The target is a thiol-disulfide isomerase/thioredoxin from Paenibacillus: MNRIDNQQQFQDEIAQDKYTIMKFDATWCPDCKNLDRFIGDIVSEHKDKSFFAVDSEQFDTLAEKYDVRGIPSLLVFRNGQKLDHLHSKFAKTPTQIREYLNKLAVSSAGK

The starting binder is a nanobody (VHH): QVQLVESGGGLVQPGGSLRLSCAASGFDDSFDDIYYLGWFRQAPGQGLEAVAAINPESGYTYYADSVKGRFTISRDNSKNTLYLQMNSLRAEDTAVYYCAAAPRGYYGIKRPSFYWGQGTLVTVSS

Computed backbone of the complex, before any changes:
Amino acid sequence: MNRIDNQQQFQDEIAQDKYTIMKFDATWCPDCKNLDRFIGDIVSEHKDKSFFAVDSEQFDTLAEKYDVRGIPSLLVFRNGQKLDHLHSKFAKTPTQIREYLNKLAVSSAGK
Amino acid sequence: QVQLVESGGGLVQPGGSLRLSCAASGFDDSFDDIYYLGWFRQAPGQGLEAVAAINPESGYTYYADSVKGRFTISRDNSKNTLYLQMNSLRAEDTAVYYCAAAPRGYYGIKRPSFYWGQGTLVTVSS
Repeated sequence: MNRIDNQQQFQDEIAQDKYTIMKFDATWCPDCKNLDRFIGDIVSEHKDKSFFAVDSEQFDTLAEKYDVRGIPSLLVFRNGQKLDHLHSKFAKTPTQIREYLNKLAVSSAGK
Repeated sequence: QVQLVESGGGLVQPGGSLRLSCAASGFDDSFDDIYYLGWFRQAPGQGLEAVAAINPESGYTYYADSVKGRFTISRDNSKNTLYLQMNSLRAEDTAVYYCAAAPRGYYGIKRPSFYWGQGTLVTVSS
């Protein structure tokens, strides 16, 4: 998963006319490291979406702006707007992440 | 009043071992439910580096790449003491080591909001 390197990149990626998933994390976070073990396979199942990791310590102003209350969190963007938020207490297992992302894919399929 | 007190630092030769301890006091019964626990270090002229962390509720751990396979974070049965077992020590491991308790909510992503110990010096030298 590519990481956000600067704030302009964050703004450019969320502005795209597709779902962009921003995973807010921290290097030292045990729950984030556990998520990293399985998230790659799930990302490969959702090629219609863009995925980026955001270091919440480096980008603390973005974490504050978008109300990131715990890590890891998945935030959903499109056309410059935050559309949804998977809070960290619901972002712990492969099943939780897959079910969440599959719900987003339904709207992409024109249903 | 929350307090964290480290011990176990000292001088050791390369390849040696040390065990750091962190005694925690002043936390209520929900301590494991609210915090990540961890060890950070600061070498001379360097920033503060996260070394190891544990979610005491789940048991999930983090280790820096530079210490994987050599260091182990653990807790005692009473859950009042956090340990860092350091094996196969290298000169690069020389630093002041700090115990930390990081709130798992919003405050847990800002290091000034952590509870910090006083630090214990580890020197790895021939």

The site centres on the target's Trp28, Cys29, Pro30 and Asp31, where a loop enters a helix. Binder Tyr36 in CDR1 lies against this stretch, CDR2 sits beside Pro30, and CDR3 reaches target Glu57, Glu64 and Arg69. Numbering is sequential along each chain and follows no antibody scheme. All structures are predicted, and the outcomes are computed from them rather than measured.

What happens with glutamate in place of the binder's Tyr35, a CDR1 residue with no steady target contact? The mutant ranks higher and becomes the current lead. Glu35 forms a salt bridge with target Lys92, which probably outweighs the repulsion from nearby target Asp31.

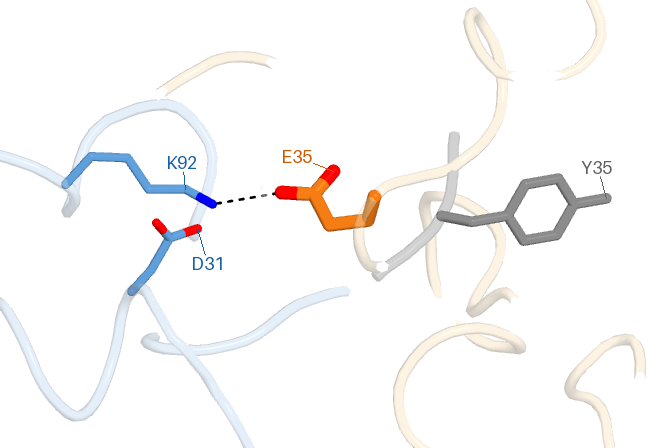
Glutamate (orange) in place of Tyr35 (gray), with target Asp31 and Lys92 (blue). In every panel, a dashed line is a polar contact in that particular model; some don't hold up in repeat predictions, and the text doesn't count them.

How does CDR3 take histidine in place of Gly105, tyrosine in place of Arg111 and aspartate in place of Phe114? On the target, the glycine grazes Arg69, the arginine pairs with Glu57 and the phenylalanine rests on Trp28. The modelled interaction gets much weaker. None of the new residues holds a contact, so losing the salt bridge, the aromatic packing or both may be responsible.

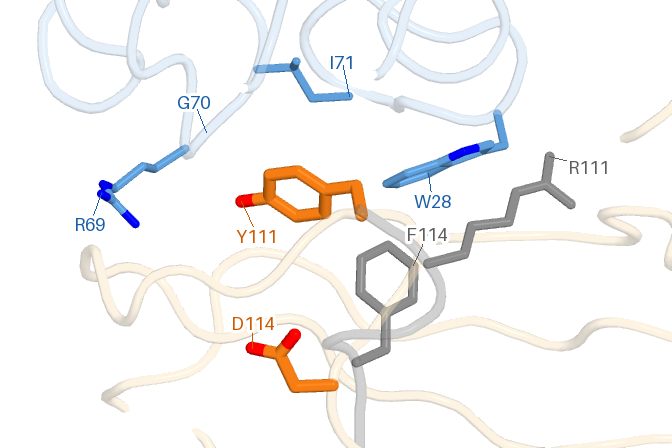
Tyrosine in place of Arg111 and aspartate in place of Phe114, with target Trp28 and Arg69, the old binder overlaid on the new pose.

What about serine in place of Glu35, phenylalanine in place of Tyr36 and alanine in place of Gly105? Glu35 pairs with target Lys92, Tyr36 hydrogen-bonds to target Asp31 and the Ile71 backbone, and Gly105 skims target Arg69. This mutant ranks far lower and cannot be placed reliably on the target. Removing CDR1's polar groups is a plausible cause.

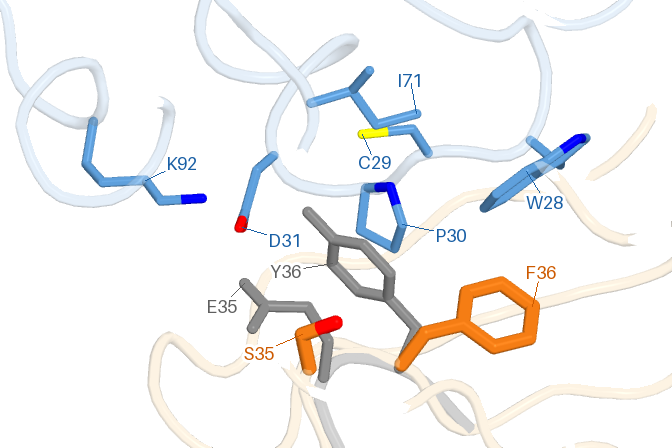
Phenylalanine in place of Tyr36 and serine in place of Glu35, with target Asp31, Ile71 and Lys92.

What follows from serine in place of Asn55, asparagine in place of Tyr60 and serine in place of Tyr106? In CDR2, Asn55 hydrogen-bonds to target Asp31 and Tyr60 covers target Pro30 and Asn34; in CDR3, Tyr106 lies against target Glu64 and Arg69. The combination is predicted to boost binding and becomes the current lead. Ser55 and Asn60 both hydrogen-bond to Asp31, while binder Glu35 gains bonds to target Ser88 and the Ile71 backbone. This richer network may compensate for Ser106 making little contact.

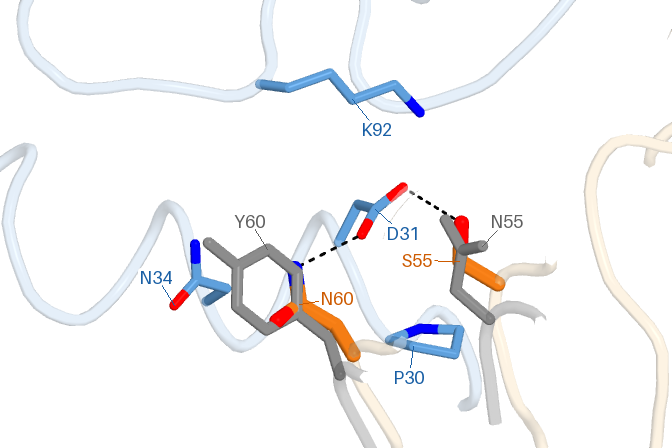
Asparagine in place of Tyr60 and serine in place of Asn55, with target Pro30, Asp31 and Asn34.

How does the binder fare with arginine in place of Ser58, aspartate in place of Asn60 and tyrosine in place of Ser106? The old CDR2 residues both hydrogen-bond to target Asp31, while Ser106 brushes target Asp67 to Arg69. It ranks far lower, with no trustworthy pose. The aspartate would bring a like charge toward Asp31, and the arginine may be too bulky.

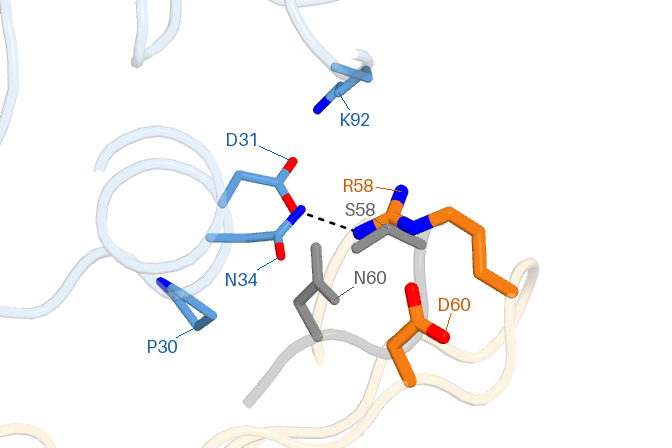
Aspartate in place of Asn60 and arginine in place of Ser58, with target Pro30, Asp31 and Asn34.

What comes of aspartate in place of Ser106, loosely beside target Arg69, and threonine in place of Ile109, which rests on target Gly70 and Ile71? The ranking is about the same, and the current lead stays. Asp106 forms a salt bridge with Arg69, and Thr109 keeps similar packing. The cost of stripping water from polar groups may cancel any gain.

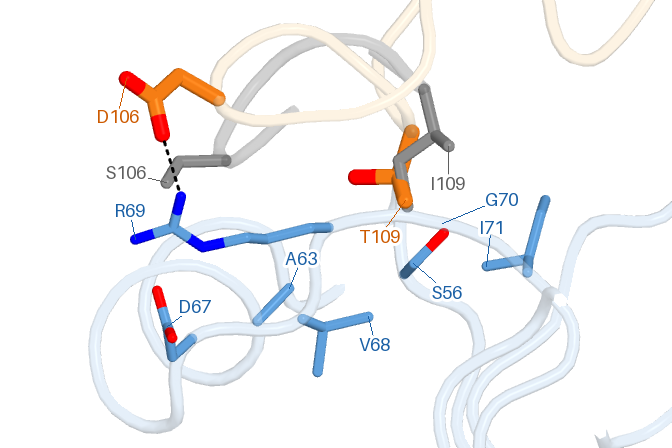
Threonine in place of Ile109 and aspartate in place of Ser106, with target Arg69, Gly70 and Ile71.

What does lysine do in place of Tyr36, which spans target Trp28 to Asp31 and hydrogen-bonds to Asp31, Lys92 and the Ile71 backbone? It is predicted to diminish binding greatly. Lys36 forms a salt bridge with Asp31, but the other bonds disappear and binder Glu35 loses contacts too. This lone substitution suggests that a matching charge cannot replace tyrosine's ring and hydroxyl.

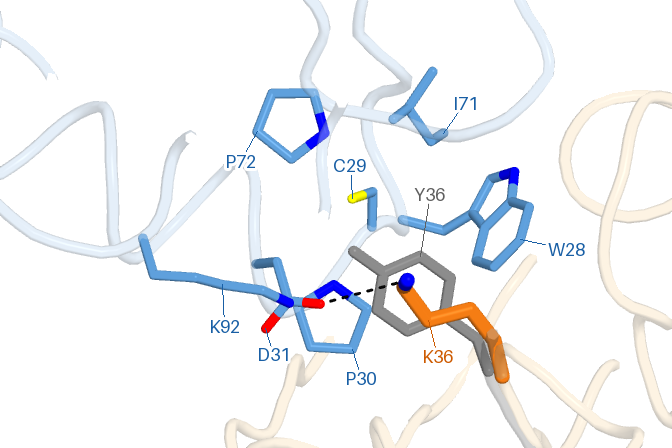
Lysine in place of Tyr36, with target Trp28, Asp31, Ile71 and Lys92.

And isoleucine in place of Tyr36, glutamate in place of Tyr62 and methionine in place of Arg111? Tyr36 has the contacts just described, CDR2's Tyr62 meets target Trp28, Pro30 and Lys33, and Arg111 pairs with target Glu57. The modelled interaction gets far weaker. Glu62 gains a salt bridge to target Arg37, but neither it nor Ile36 reaches Trp28, Ile36 makes no hydrogen bonds, and Met111 only grazes Glu57. These losses probably dominate.

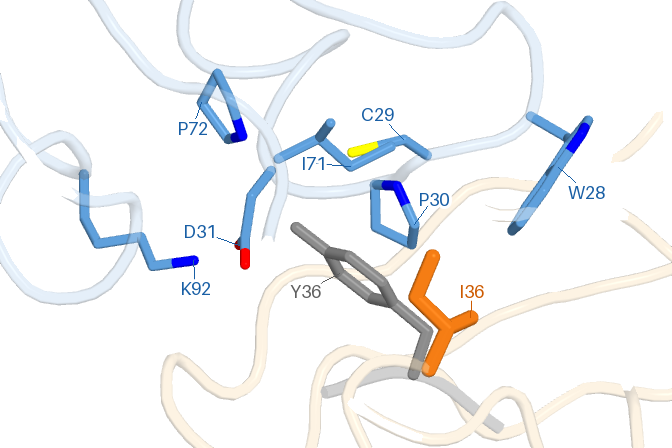
Isoleucine in place of Tyr36, with target Trp28, Cys29 and Pro30.

Where does a mutant rank with phenylalanine in place of Tyr36 and glycine in place of both Asn60 and Ser106? Tyr36 and Asn60 bond to target Asp31, and Ser106 skims target Arg69. It ranks far lower. The pose shifts, Phe36 retains some packing but no hydrogen bonds, and Gly60 hardly reaches the target. A backbone bond from Gly106 to Arg69 apparently cannot make up the difference.

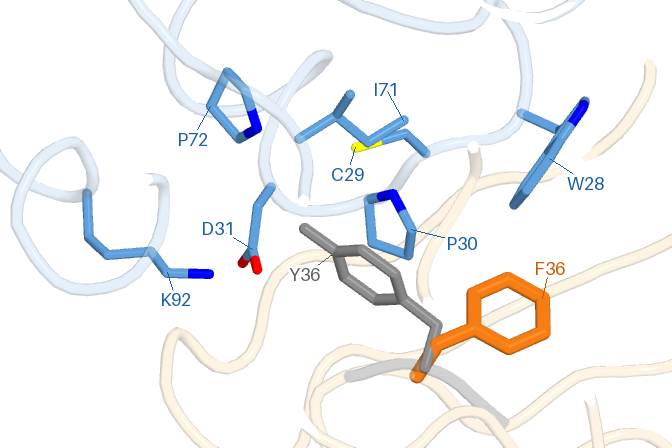
Phenylalanine in place of Tyr36, with target Trp28, Pro30 and Asp31.

What is the effect of tyrosine in place of Ser55, another partner of target Asp31, with glycine in place of Ser106, lightly touching target Arg69? The pair is predicted to diminish binding sharply, and no dependable pose emerges. A large ring may crowd the groups around Asp31, though there are no contacts to confirm this.

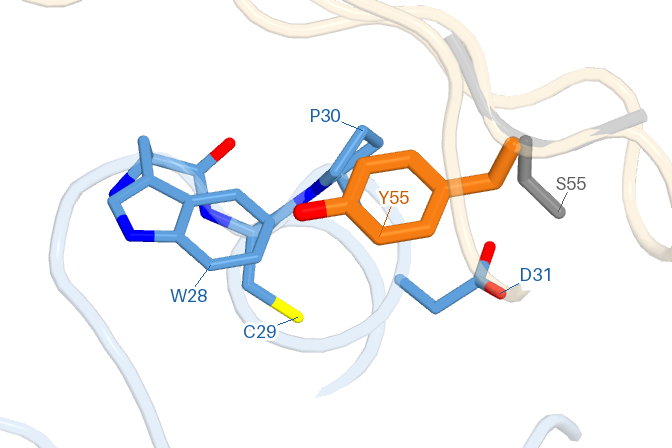
Tyrosine in place of Ser55, overlaid on the earlier pose, with target Trp28 to Asp31.

How does tyrosine behave in place of Ala53, which sits in CDR2 against target Pro30? The mutant ranks far lower. Tyr53 adds contact with target Trp28, while binder Glu35 and Ile109 lose touch with target Gly70. The contacts hardly explain so large a drop; perhaps the ring wedges the surfaces apart.

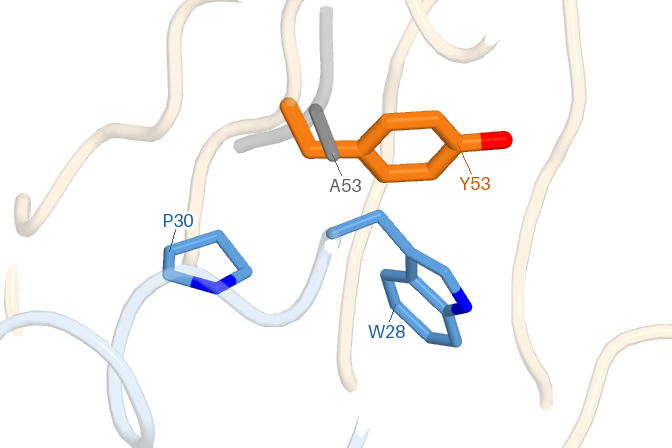
Tyrosine in place of Ala53, with target Trp28 and Pro30.

What results from glycine in place of Ser58, which bonds to target Asp31, and threonine in place of Arg111, which pairs with target Glu57? The modelled interaction gets much weaker. Neither replacement keeps a steady contact, and binder Ser55 also releases Asp31. These losses seem to outweigh new CDR3 contacts with target Ser56 and Gly70.

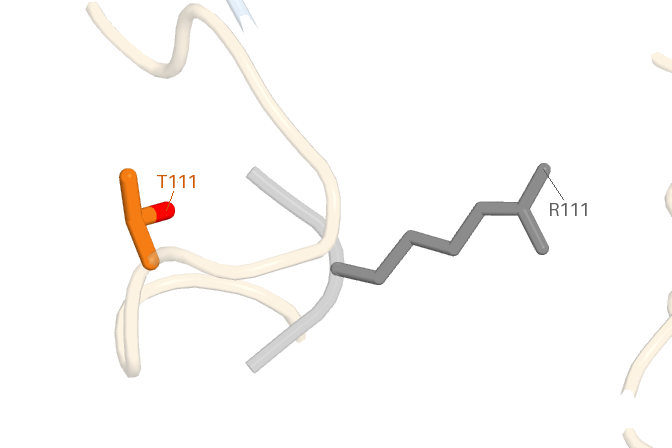
Threonine in place of Arg111, with the old binder overlaid on the new pose.

What about threonine in place of that Asp31-bonded Ser58, with serine in place of Gly108, which has no steady contact? This mutant ranks higher and becomes the current lead. Thr58 keeps the hydrogen bond and, with its extra methyl group, also packs against target Asp31 and Lys92. Ser108 bonds to target Glu57, and the binder's framework Phe40 meets target Trp28. Either substitution could be responsible, since each adds contact with little bulk.

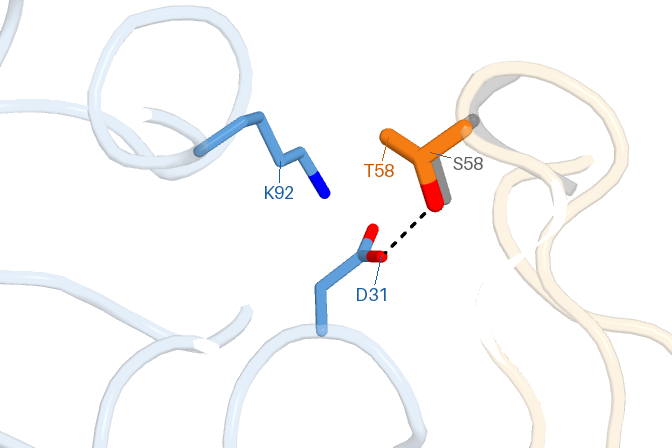
Threonine in place of Ser58, with target Asp31 and Lys92.

What happens with glutamine in place of Arg104, a CDR3 residue that just reaches target Lys89? The ranking is essentially unchanged, and the current lead is kept. Gln104 touches Lys89 just as faintly, suggesting that the charge at this edge matters little.

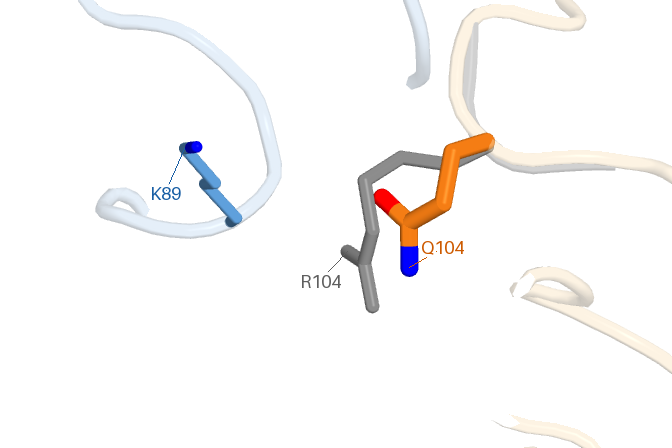
Glutamine in place of Arg104, with target Lys89.

How does the binder respond to aspartate in place of Tyr36, still bonded to target Asp31, Ile71 and Lys92, and isoleucine in place of Ser106, now grazing target Gly70 and Ile71? The modelled interaction gets far weaker. Asp36 touches target Trp28 but loses the hydrogen bonds and sets a negative charge beside Asp31, probably the main cost. Ile106 finds no steady partner.

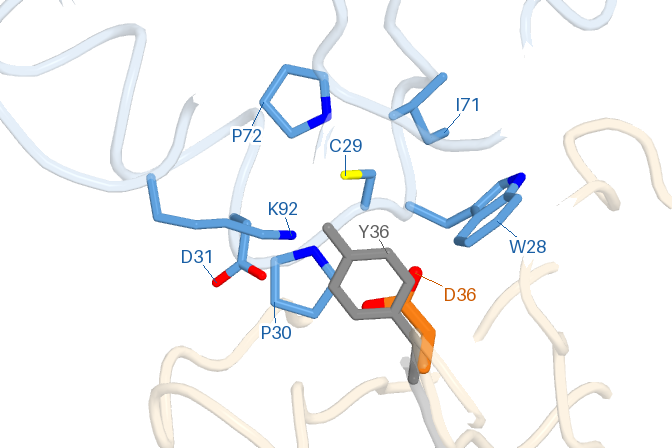
Aspartate in place of Tyr36, with target Trp28, Asp31 and Lys92.

What follows from tryptophan in place of both Tyr36 and Ala53, plus glutamate in place of Thr61? All the old residues touch target Pro30, Thr61 only slightly. The mutant ranks far lower. Trp36 packs broadly but makes none of tyrosine's hydrogen bonds, while Trp53 and Glu61 gain no partners. More aromatic surface seems a poor exchange for a well-placed hydroxyl.

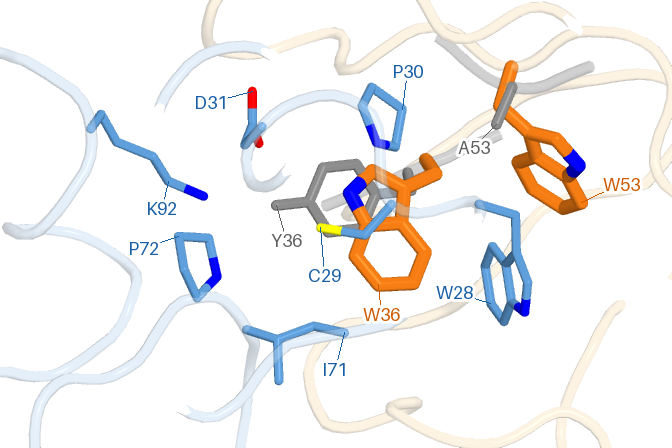
Tryptophan in place of Tyr36 and Ala53, with target Trp28, Pro30 and Asp31.

What about asparagine in place of Tyr36 and tyrosine in place of Ser55, both hydrogen-bond partners of target Asp31? Together they are predicted to diminish binding greatly. Tyr55 takes over some of the old ring's packing and its bond to the target's Ile71 backbone, but Asn36 makes scant contact and binder Glu35 loses target Ser88 and Lys92. A relocated tyrosine apparently rebuilds only part of the network.

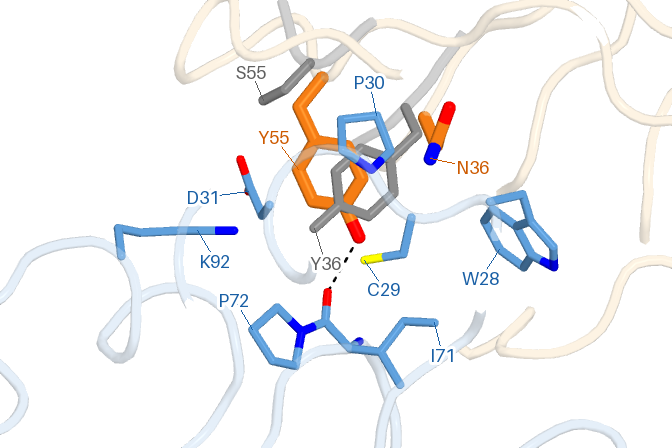
Asparagine in place of Tyr36 and tyrosine in place of Ser55, with target Asp31, Ile71 and Lys92.

Where does a mutant rank with threonine in place of Ser55, leucine in place of Ile109 and aspartate in place of Arg111? Ser55 bonds to target Asp31, Ile109 now lies against target Glu57, and Arg111 only brushes target Glu64. It ranks lower. Thr55 and Leu109 preserve the old contacts, but binder Thr58 loses its packing and Asp111 has no partner. Crowding in CDR2, or negative charge facing an acidic patch, could explain this.

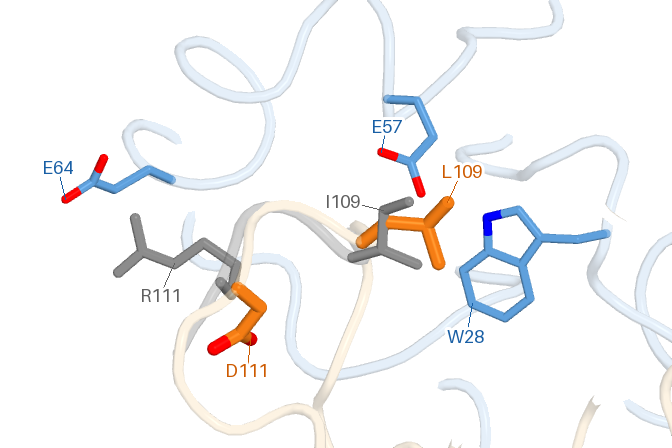
Leucine in place of Ile109 and aspartate in place of Arg111, with target Trp28, Glu57 and Glu64.

What comes of isoleucine in place of Tyr62 and leucine in place of Tyr107? Tyr62 covers target Thr27, Trp28, Pro30 and Lys33, and Tyr107 covers target Ser56, Asp60, Ala63, Glu64 and Val68. The modelled interaction gets weaker. Ile62 loses Thr27, and Leu107 gains target Gly70 but stops packing against Ser56, Asp60 and Glu64. The smaller side chains probably span these surfaces less well.

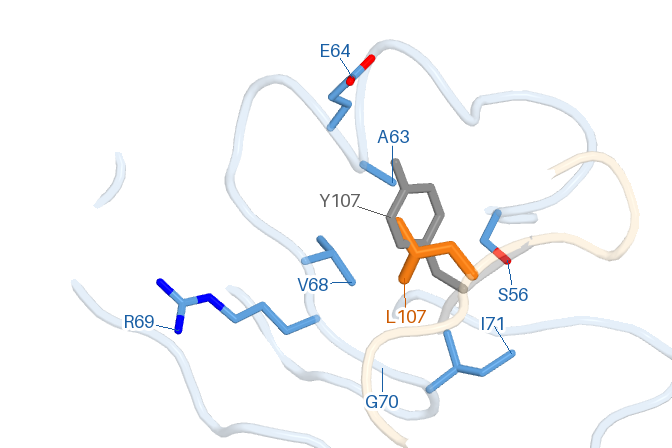
Leucine in place of Tyr107, with target Ser56, Ala63, Glu64 and Val68.

The best design overall carries Glu35, Ser55, Thr58, Asn60, Ser106 and Ser108, ranks far higher than the start and has a confidently predicted interface: QVQLVESGGGLVQPGGSLRLSCAASGFDDSFDDIEYLGWFRQAPGQGLEAVAAISPETGNTYYADSVKGRFTISRDNSKNTLYLQMNSLRAEDTAVYYCAAAPRGSYSIKRPSFYWGQGTLVTVSS

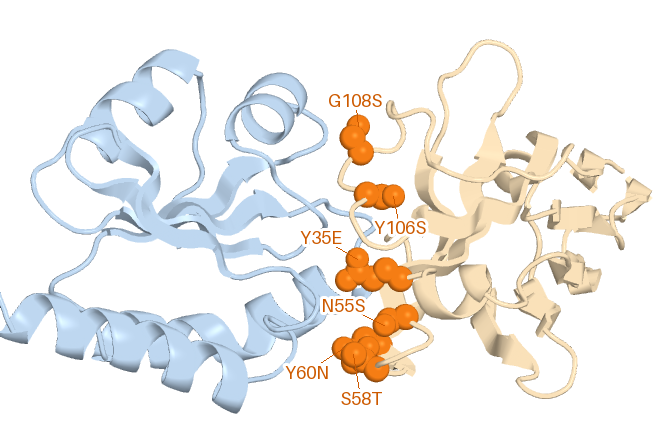
The final complex, with the target pale blue, the binder pale orange and the side chains that differ from the start as orange spheres.

The predictions favor a binder that covers target Trp28 and Pro30 and surrounds target Asp31 with neutral hydrogen-bond donors. Binder Tyr36 does both, and every mutant replacing it ranks far lower, although only lysine is tested alone. In CDR2 they favor alanine at 53, compact polar side chains at 55, 58 and 60, and tyrosine at 62. Glutamate at binder position 35 pairs with target Lys92, while binder Phe40 and Phe114 flank Trp28. In CDR3, the binder's Tyr107 supplies broad packing, Ser108 and Ile109 meet target Glu57, and Lys110 pairs with target Asp60; positions 104 and 106 appear more tolerant.

The predictions argue against large rings at binder positions 53 and 55, and against removing the donors around Asp31. Acidic residues at 36, 60, 111 or 114 also look unfavorable, though that evidence comes from combined substitutions. A new salt bridge is favored where it adds to the existing network, and not where it displaces packing and hydrogen bonds.